# A nanobody against the UPF0102 protein ENQ61_04885

The site on the Chloroflexota UPF0102 protein ENQ61_04885 posed a problem of mixed chemistry. Its β-strands placed aliphatic side chains beside arginines and exposed backbone groups, and an adjoining loop carried aspartates and a tryptophan. A binder had to cover nonpolar surface without stranding the polar groups around it. All structures and effects reported here came from a structural model and remain unverified predictions.

Target sequence: MANTKSTKHTPNKHHTGQRGETAAAAYLQANGYTIVGMNWRCKVGEIDIIARAADGLYVFVEVRTRESIDTAFESVTPHKREKMIRAAYAYADIHPDADENWRIDVIAVVLTLDQPIIQHVQDALDW

Starting nanobody (VHH): EVQLVESGGGLVQPGGSLRLSCAASGRTFSIEAMGWFRQAPGQEREFVALILWELGFTDYSDSAKGRFTISRDNAKNTVYLQMNSLKPEDTGVYFCAAKVNDGKVTSYWGQGTQVTVSS

Co-folded model of the target and the binder:
């Protein structure tokens, strides 16, 4: 007796996000960053990628992904900025070498059939 | 050095619309992101919307989502904020901001434009 698979919509958003994060991590590695962790979660938020710059600075990365330049992407979430800042402080609280030694970057990814298109905005939340 | 000049503010009735513009000008720079912030009297400046310049990804505050739309014109180095269904709570000075890479990432701010929503 075969069980039917779930028919809930939105599995593409989960897979698209994972592909975007993989592309962002590869970009970071190619540009001299070391990946420390991915999809780090705490009670107050989530960090998509945790990386270290060559000088030892922790870089917390929010990844925004589209499957094409013409595709609408549901990347706008209420309070996302505050949640990222809270998650950054939570990470620094339990990792002393990150304390007061971090920034938050945003990486936008457009997935294509060939090479992903990347925009990296450093220090994207400190205005 | 980059200069930001806002325009489009004014007085409007509740339910009305306004379109803000902010043009960036200067020598030798690349815009990485632009955004809008606002400040009501006696309040701290708060985030409204941003756009990542090259790829056009956008983010909005809770109060802006669904009513405001940020967009940009790459050729004119100009960001826009279309504000619909305006409420008295939207009253304040709206500031344009830009993150610009000219060797390091620097934030620039405009002087602000007044938006007043009153019956």
């Amino acid at each position: 007796m075969a069980n039917t698979k779930s028919t809930k919509h939105t599995p593409n958003k989960h897979h698209t996000g994972q592909r975007g994060e993989t592309a962002a991590a590869a970009y970071l590695q190619a540009n001299g960053y070391t990946i420390v962790g991915m999809n780090w979660r705490c009670k107050v938020g989530e960090i998509d990628i945790i990386a270290r710059a060559a000088d030892g600075l922790y870089v917390f990365v929010e990844v925004r992904t589209r499957e094409s330049i013409d595709t609408a992407f549901e990347s706008v979430t209420p309070h996302k900025r505050e949640k990222m800042i809270r998650a950054a402080y939570a990470y620094a609280d339990i990792h002393p070498d990150a304390d007061e030694n971090w920034r938050i970057d945003v990486i936008a990814v457009v997935l294509t059939l060939d090479q992903p298109i990347i925009q990296h905005v450093q220090d994207a939340l400190d205005w | 050095e980059v200069q930001l000049v806002e325009s489009g503010g004014g007085l409007v009735q509740p339910g009305g619309s306004l379109r803000l513009s902010c043009a960036a000008s200067g020598r030798t720079f690349s815009i990485e992101a632009m955004g809008w912030f606002r400040q009501a009297p006696g309040q701290e400046r708060e985030f409204v919307a941003l756009i990542l310049w090259e790829l056009g990804f956008t983010d909005y505050s809770d109060s802006a989502k669904g009513r405001f739309t940020i967009s940009r014109d790459n050729a004119k180095n100009t960001v826009y904020l279309q504000m619909n269904s305006l409420k008295p709570e939207d009253t304040g000075v709206y500031f344009c901001a830009a993150k610009v890479n000219d060797g390091k990432v620097t934030s620039y701010w405009g002087q602000g434009t007044q938006v007043t929503v009153s019956s």

Residues were numbered sequentially along each chain, not by an antibody scheme, and all mutations were in the binder. Each variant was built on the best design so far, called the reference, and its mutations were carried forward only if it improved on that design.

## The target's terminal loop and aliphatic patch

The mutation p.Ser107Thr added a methyl group to a CDR3 serine that lay against target Trp127. The variant was expected to be a weaker binder. Thr107 only grazed target Asp126 and Trp127, binder Lys99 lost its hydrogen bond to the Asp126 backbone, and binder Trp109 came away from Trp127. The branched side chain may have disturbed the close fit around the target's indole ring.

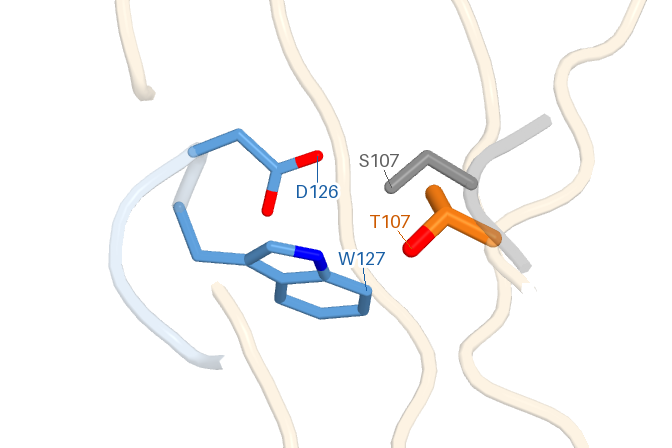
Binder p.Ser107Thr beside target Asp126 and Trp127, with the old side chain in gray, the new one in orange and target residues in blue. The close-ups each come from a single predicted structure, whose polar contacts are dashed; the description keeps to bonds found in a majority of the models.

In CDR2, p.Leu55Gly removed a side chain that rested on target Ala108, Val110, Ile117 and Gln119, at a position whose backbone also hydrogen-bonded to Gln119. This was predicted to destabilize the complex greatly. No reliable binding arrangement emerged. Glycine probably left the aliphatic patch uncovered while making the loop more flexible.

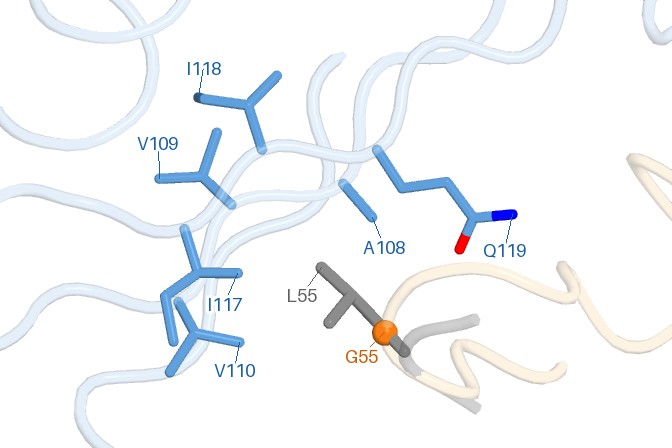
The p.Leu55Gly variant laid onto the reference pose, with target Ala108 to Val110 and Ile117 to Gln119.

The combination p.Leu55Arg/p.Asp59Ser/p.Ser107Thr replaced that same leucine, the CDR2 aspartate salt-bridged to target Arg64, and the serine against target Trp127. A far weaker binder was expected, and the model could not place it with confidence. A charge on the aliphatic patch and the loss of an ion pair were both plausible costs, but their shares could not be separated from that of Thr107.

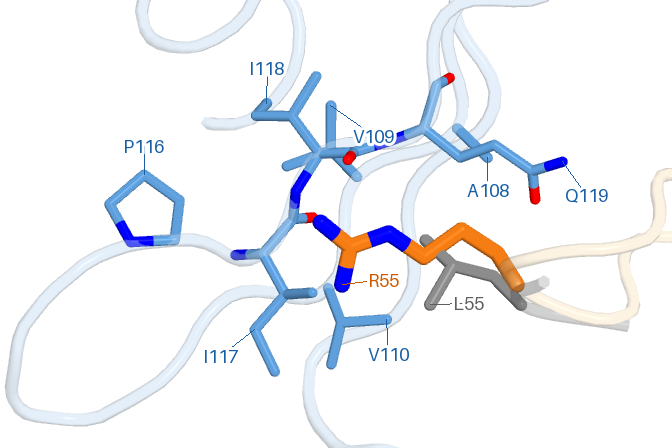
Binder p.Leu55Arg, with the variant laid onto the reference pose, near target Ala108 to Val110 and Pro116 to Gln119.

## The arginine-bearing strand and the strand edge

Binder Phe57, in CDR2, spread across target Arg64, Thr65, Arg66, Phe73 and Ala108. With p.Phe57Asp, the predicted stability of the complex was essentially unchanged, so the mutation was not kept. Asp57 formed a salt bridge with Arg66 and still touched Phe73, while binder Val105 gained contact with target Gln122. The ion pair may have made up for the lost aromatic packing.

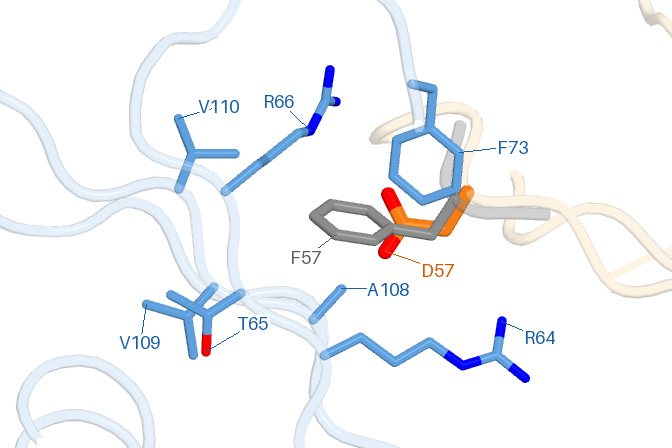
Binder p.Phe57Asp among target Arg64 to Arg66, Phe73 and Ala108 to Val110.

The mutation p.Glu32Asp shortened a CDR1 residue that made a backbone hydrogen bond to target Gln119 and leaned on Val121. It was predicted to stabilize the complex, and the variant became the reference. Asp32 made the same contacts as the glutamate, leaving the gain without an evident structural explanation.

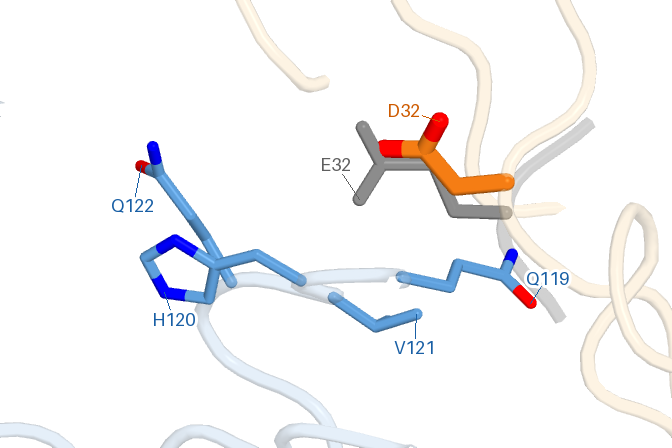
Binder p.Glu32Asp beside target Gln119 to Gln122.

## Around the target's Trp127

CDR3 Ala98 had only a marginal contact with target Trp127 when p.Ala98Pro was introduced. The variant was expected to be a much weaker binder. Pro98 was just as peripheral, and binder Thr58 gained a backbone hydrogen bond to target Arg64, but binder Leu55 and Lys99 lost their packing on target Ile117 and Ala124, respectively. Proline lacks an amide hydrogen and restricts the backbone, so it may have distorted the base of CDR3.

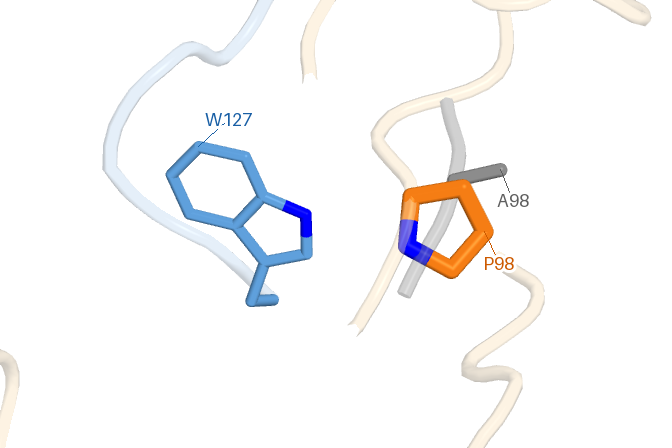
Binder p.Ala98Pro near target Trp127.

The mutation p.Leu50Tyr put an aromatic ring at a CDR2 position that had no consistent contact with the target. A stronger binder was expected, and this became the new reference. Tyr50 reached target Trp127, and binder Ser107 regained its contact with that residue, although the salt bridge between binder Asp59 and target Arg64 disappeared. Enclosing the indole more fully apparently outweighed the lost ion pair.

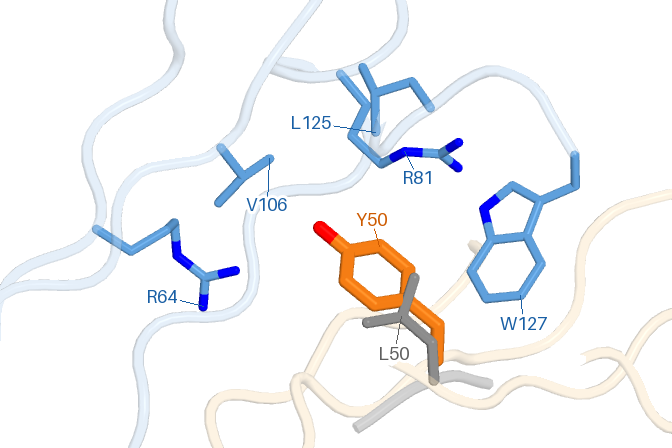
Binder p.Leu50Tyr with target Arg64, Arg81, Val106, Leu125 and Trp127.

## CDR1 and CDR2 along the target's strands

In this reference, binder Leu55 made backbone hydrogen bonds to target Arg66 and Gln119 and nestled against Ala108, Ile117, Ile118 and Gln119. Enlarging it through p.Leu55Phe left the expected binding strength about the same, and leucine was retained. Phe55 covered Val110, Ile117 and Gln119 and kept the bond to Arg66 but not the one to Gln119. Binder Asp59 also came close to the like-charged target Glu62. The patch seemed to accept either large hydrophobic residue, with no net reward for the ring.

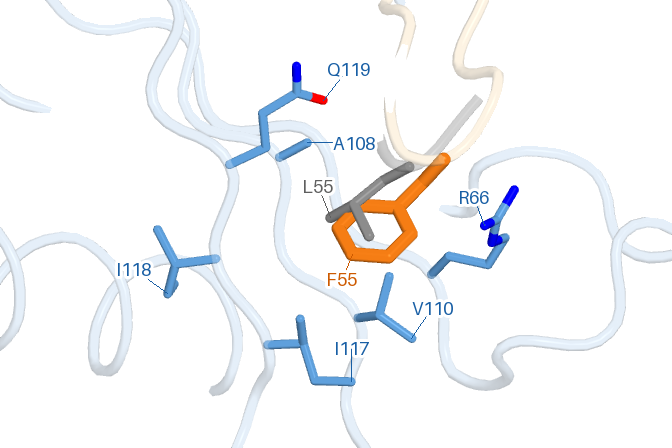
Binder p.Leu55Phe against target Arg66, Ala108, Val110 and Ile117 to Gln119.

The mutation p.Asp32Gln lengthened and neutralized the CDR1 residue that touched target Val121 and bonded through the backbone to Gln119. The model predicted that it would destabilize the complex. Gln32 preserved both interactions, while binder Ser107 slipped off target Trp127. The negative charge may have mattered, though the local contacts did not show why.

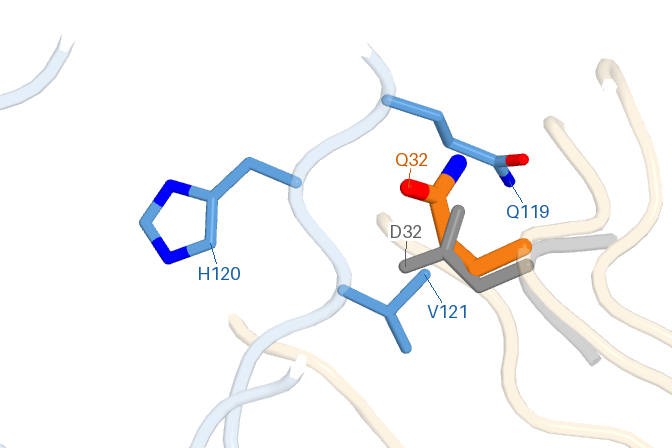
Binder p.Asp32Gln beside target Gln119, His120 and Val121.

CDR2 Glu54 engaged target Gln119 through both packing and a backbone hydrogen bond. Stripping its side chain with p.Glu54Gly was expected to give a far weaker binder. The hydrogen bond survived, but the packing was gone, as was the contact of binder Ser107 with target Trp127. A side chain here probably both supported Gln119 and limited the loop's freedom.

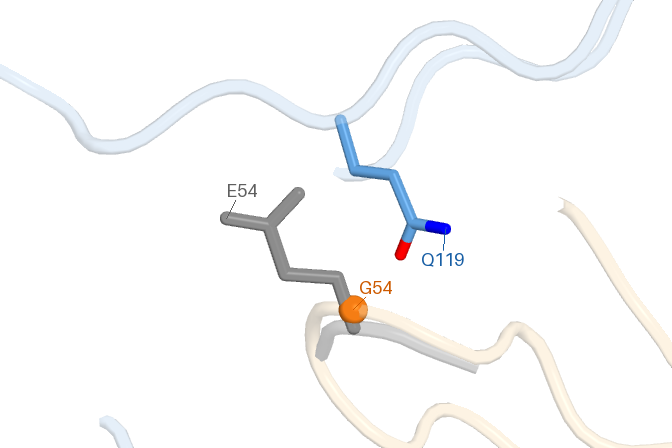
Binder p.Glu54Gly next to target Gln119.

The variant p.Tyr50Arg/p.Leu52Gln/p.Leu55Val altered the CDR2 residues that met target Trp127, Val121 and the patch around Ala108 and Ile117, respectively. Severe destabilization of the complex was predicted, with no dependable docked structure. Making the first two positions charged or polar while shrinking the third likely eroded the hydrophobic contact surface, but no single mutation could be blamed.

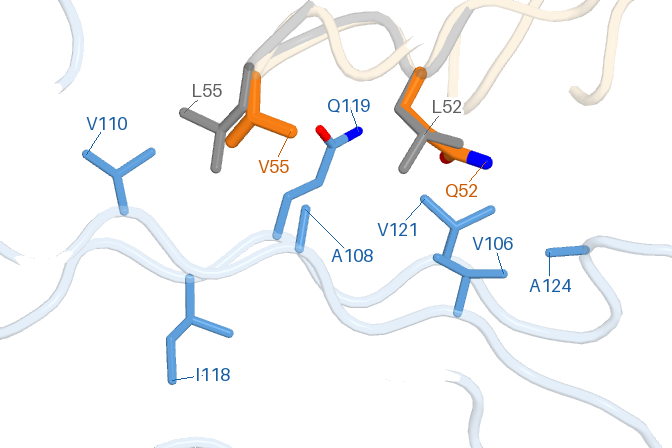
Binder p.Leu52Gln and p.Leu55Val, with the variant laid onto the reference pose, near target Val106, Ala108, Val110, Ile118, Gln119, Val121 and Ala124.

In p.Phe29Ser/p.Glu54Asp/p.Lys104Asp, the glutamate against target Gln119 changed together with CDR1 Phe29 and CDR3 Lys104, neither of which steadily touched the target. The set was predicted to stabilize the complex and was carried forward as the reference. Asp54 kept the packing and backbone hydrogen bond with Gln119, while Ser29 and Asp104 made no lasting contact. Altered loop preferences or a more negative net charge might have helped, but the contacts neither explained the gain nor assigned it to one mutation.

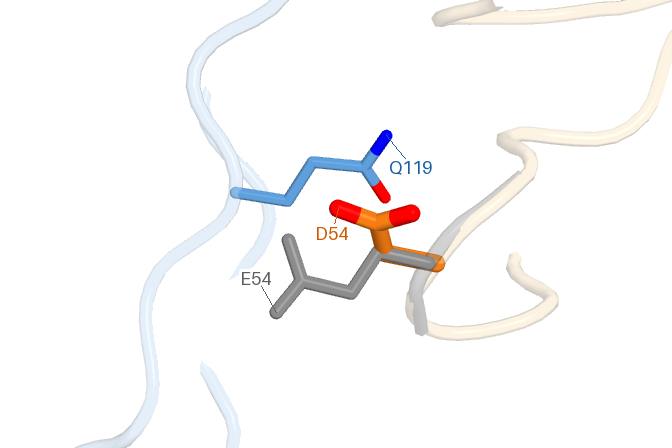
Binder p.Glu54Asp next to target Gln119.

The mutation p.Phe57Trp enlarged the binder ring that now lay across target Arg64, Thr65, Arg66, Ala108 and Val110. This variant was expected to be a much weaker binder. Trp57 retained those neighbors and added Phe73, binder Asp59 recovered its salt bridge to target Arg64, and binder Val105 touched target Gln122. However, binder Leu55 and Thr58 lost their backbone hydrogen bonds to target Arg66 and Arg64, and Leu55 left Ile117. The bulky indole may have wedged CDR2 away from the strand, at a cost the added contacts did not repay.

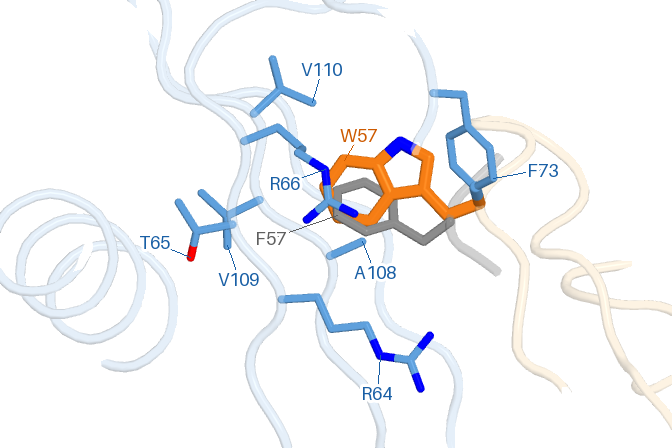
Binder p.Phe57Trp among target Arg64 to Arg66, Phe73 and Ala108 to Val110.

The reversion p.Asp32Glu restored the original residue where binder Asp32 met target Gln119 and Val121. No appreciable change in stability was predicted, and aspartate stayed. Glu32 made the same backbone hydrogen bond and packing contact. The earlier advantage of the shorter acid therefore appeared to depend on the surrounding sequence, or to be less firm than it had looked.

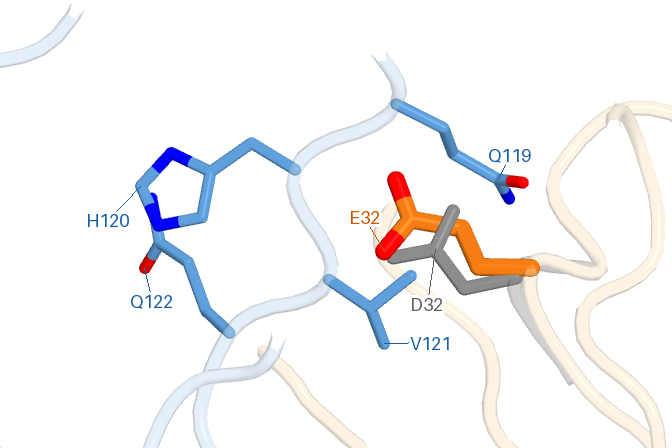
Binder p.Asp32Glu beside target Gln119 to Gln122.

With p.Asp54Asn, the binder residue that rested on target Gln119 and formed a backbone hydrogen bond to it lost its charge but kept its shape. The variant was expected to bind about as strongly as the reference and was not adopted. Asn54 reproduced both interactions, suggesting that having a side chain here mattered more than its charge.

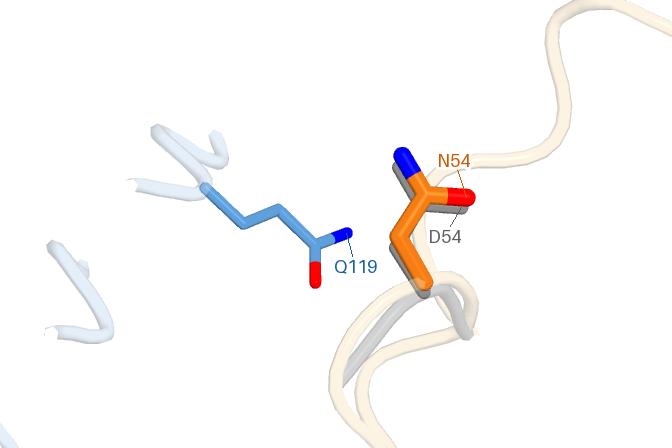
Binder p.Asp54Asn next to target Gln119.

The combination p.Asp54Pro/p.Phe57Ser/p.Ala98Pro changed the binder residue at target Gln119, the ring spanning Arg64 to Arg66, Ala108 and Val110, and the alanine at the fringe of Trp127. It was predicted to destabilize the complex sharply, and its placement on the target was uncertain. Pro98 had been costly alone and may have been sufficient. Pro54 could also have strained CDR2, and Ser57 offered neither a ring nor a charge.

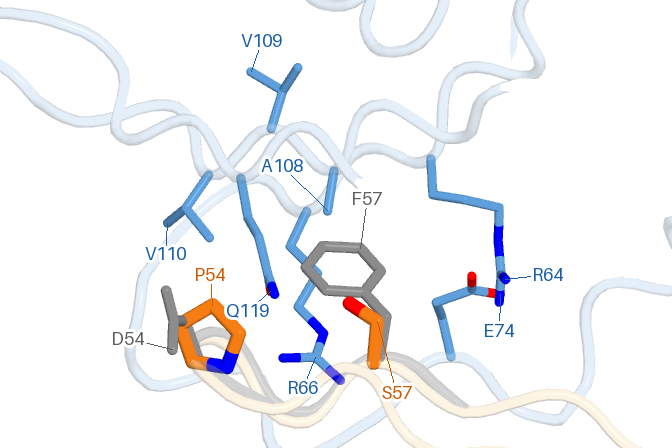
Binder p.Asp54Pro and p.Phe57Ser, with the variant laid onto the reference pose, near target Arg64, Arg66, Glu74, Ala108 to Val110 and Gln119.

## The whole interface

The best design carried p.Phe29Ser/p.Glu32Asp/p.Leu50Tyr/p.Glu54Asp/p.Lys104Asp. It was expected to be a far stronger binder than the starting nanobody, and its interface was modelled with confidence.

Final sequence: EVQLVESGGGLVQPGGSLRLSCAASGRTSSIDAMGWFRQAPGQEREFVAYILWDLGFTDYSDSAKGRFTISRDNAKNTVYLQMNSLKPEDTGVYFCAAKVNDGDVTSYWGQGTQVTVSS

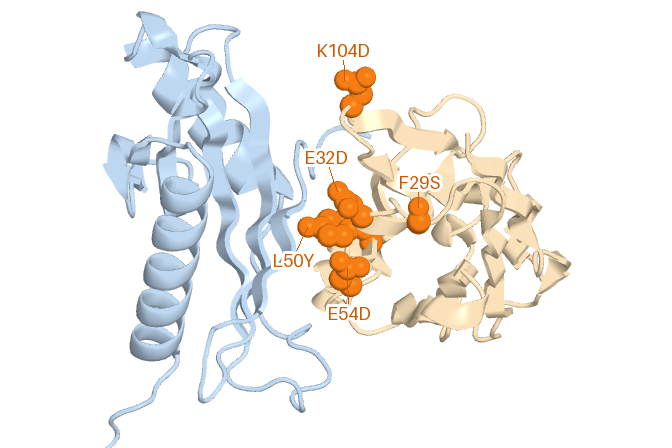
The final complex, with the target in pale blue, the binder in pale orange and side chains that differ from the start as orange spheres.

The predictions favored an enclosure for target Trp127, built from binder Ala33, Phe37, Tyr50, Ala97, Lys99, Ser107 and Trp109. Tyrosine was preferred to leucine at position 50 and serine to threonine at 107, while Lys99 hydrogen-bonded to the backbone of target Asp123 and Asp126.

Along the strands, they favored leucine or phenylalanine at binder position 55 for the aliphatic patch, with Leu52 covering target Val121. Position 57 accepted phenylalanine or, in the starting background, an aspartate paired with target Arg66. Position 32 suited an acidic residue, and position 54 a polar side chain with or without charge. Backbone hydrogen bonds from binder positions 32, 54, 55 and 58 tied the loops to target Gln119, Arg66 and Arg64.

The clearest things to avoid, according to the predictions, were glycine at binder position 54 or 55, tryptophan at 57 and proline at 98. Combinations that made the hydrophobic residues of CDR2 smaller or more polar were also strongly disfavored.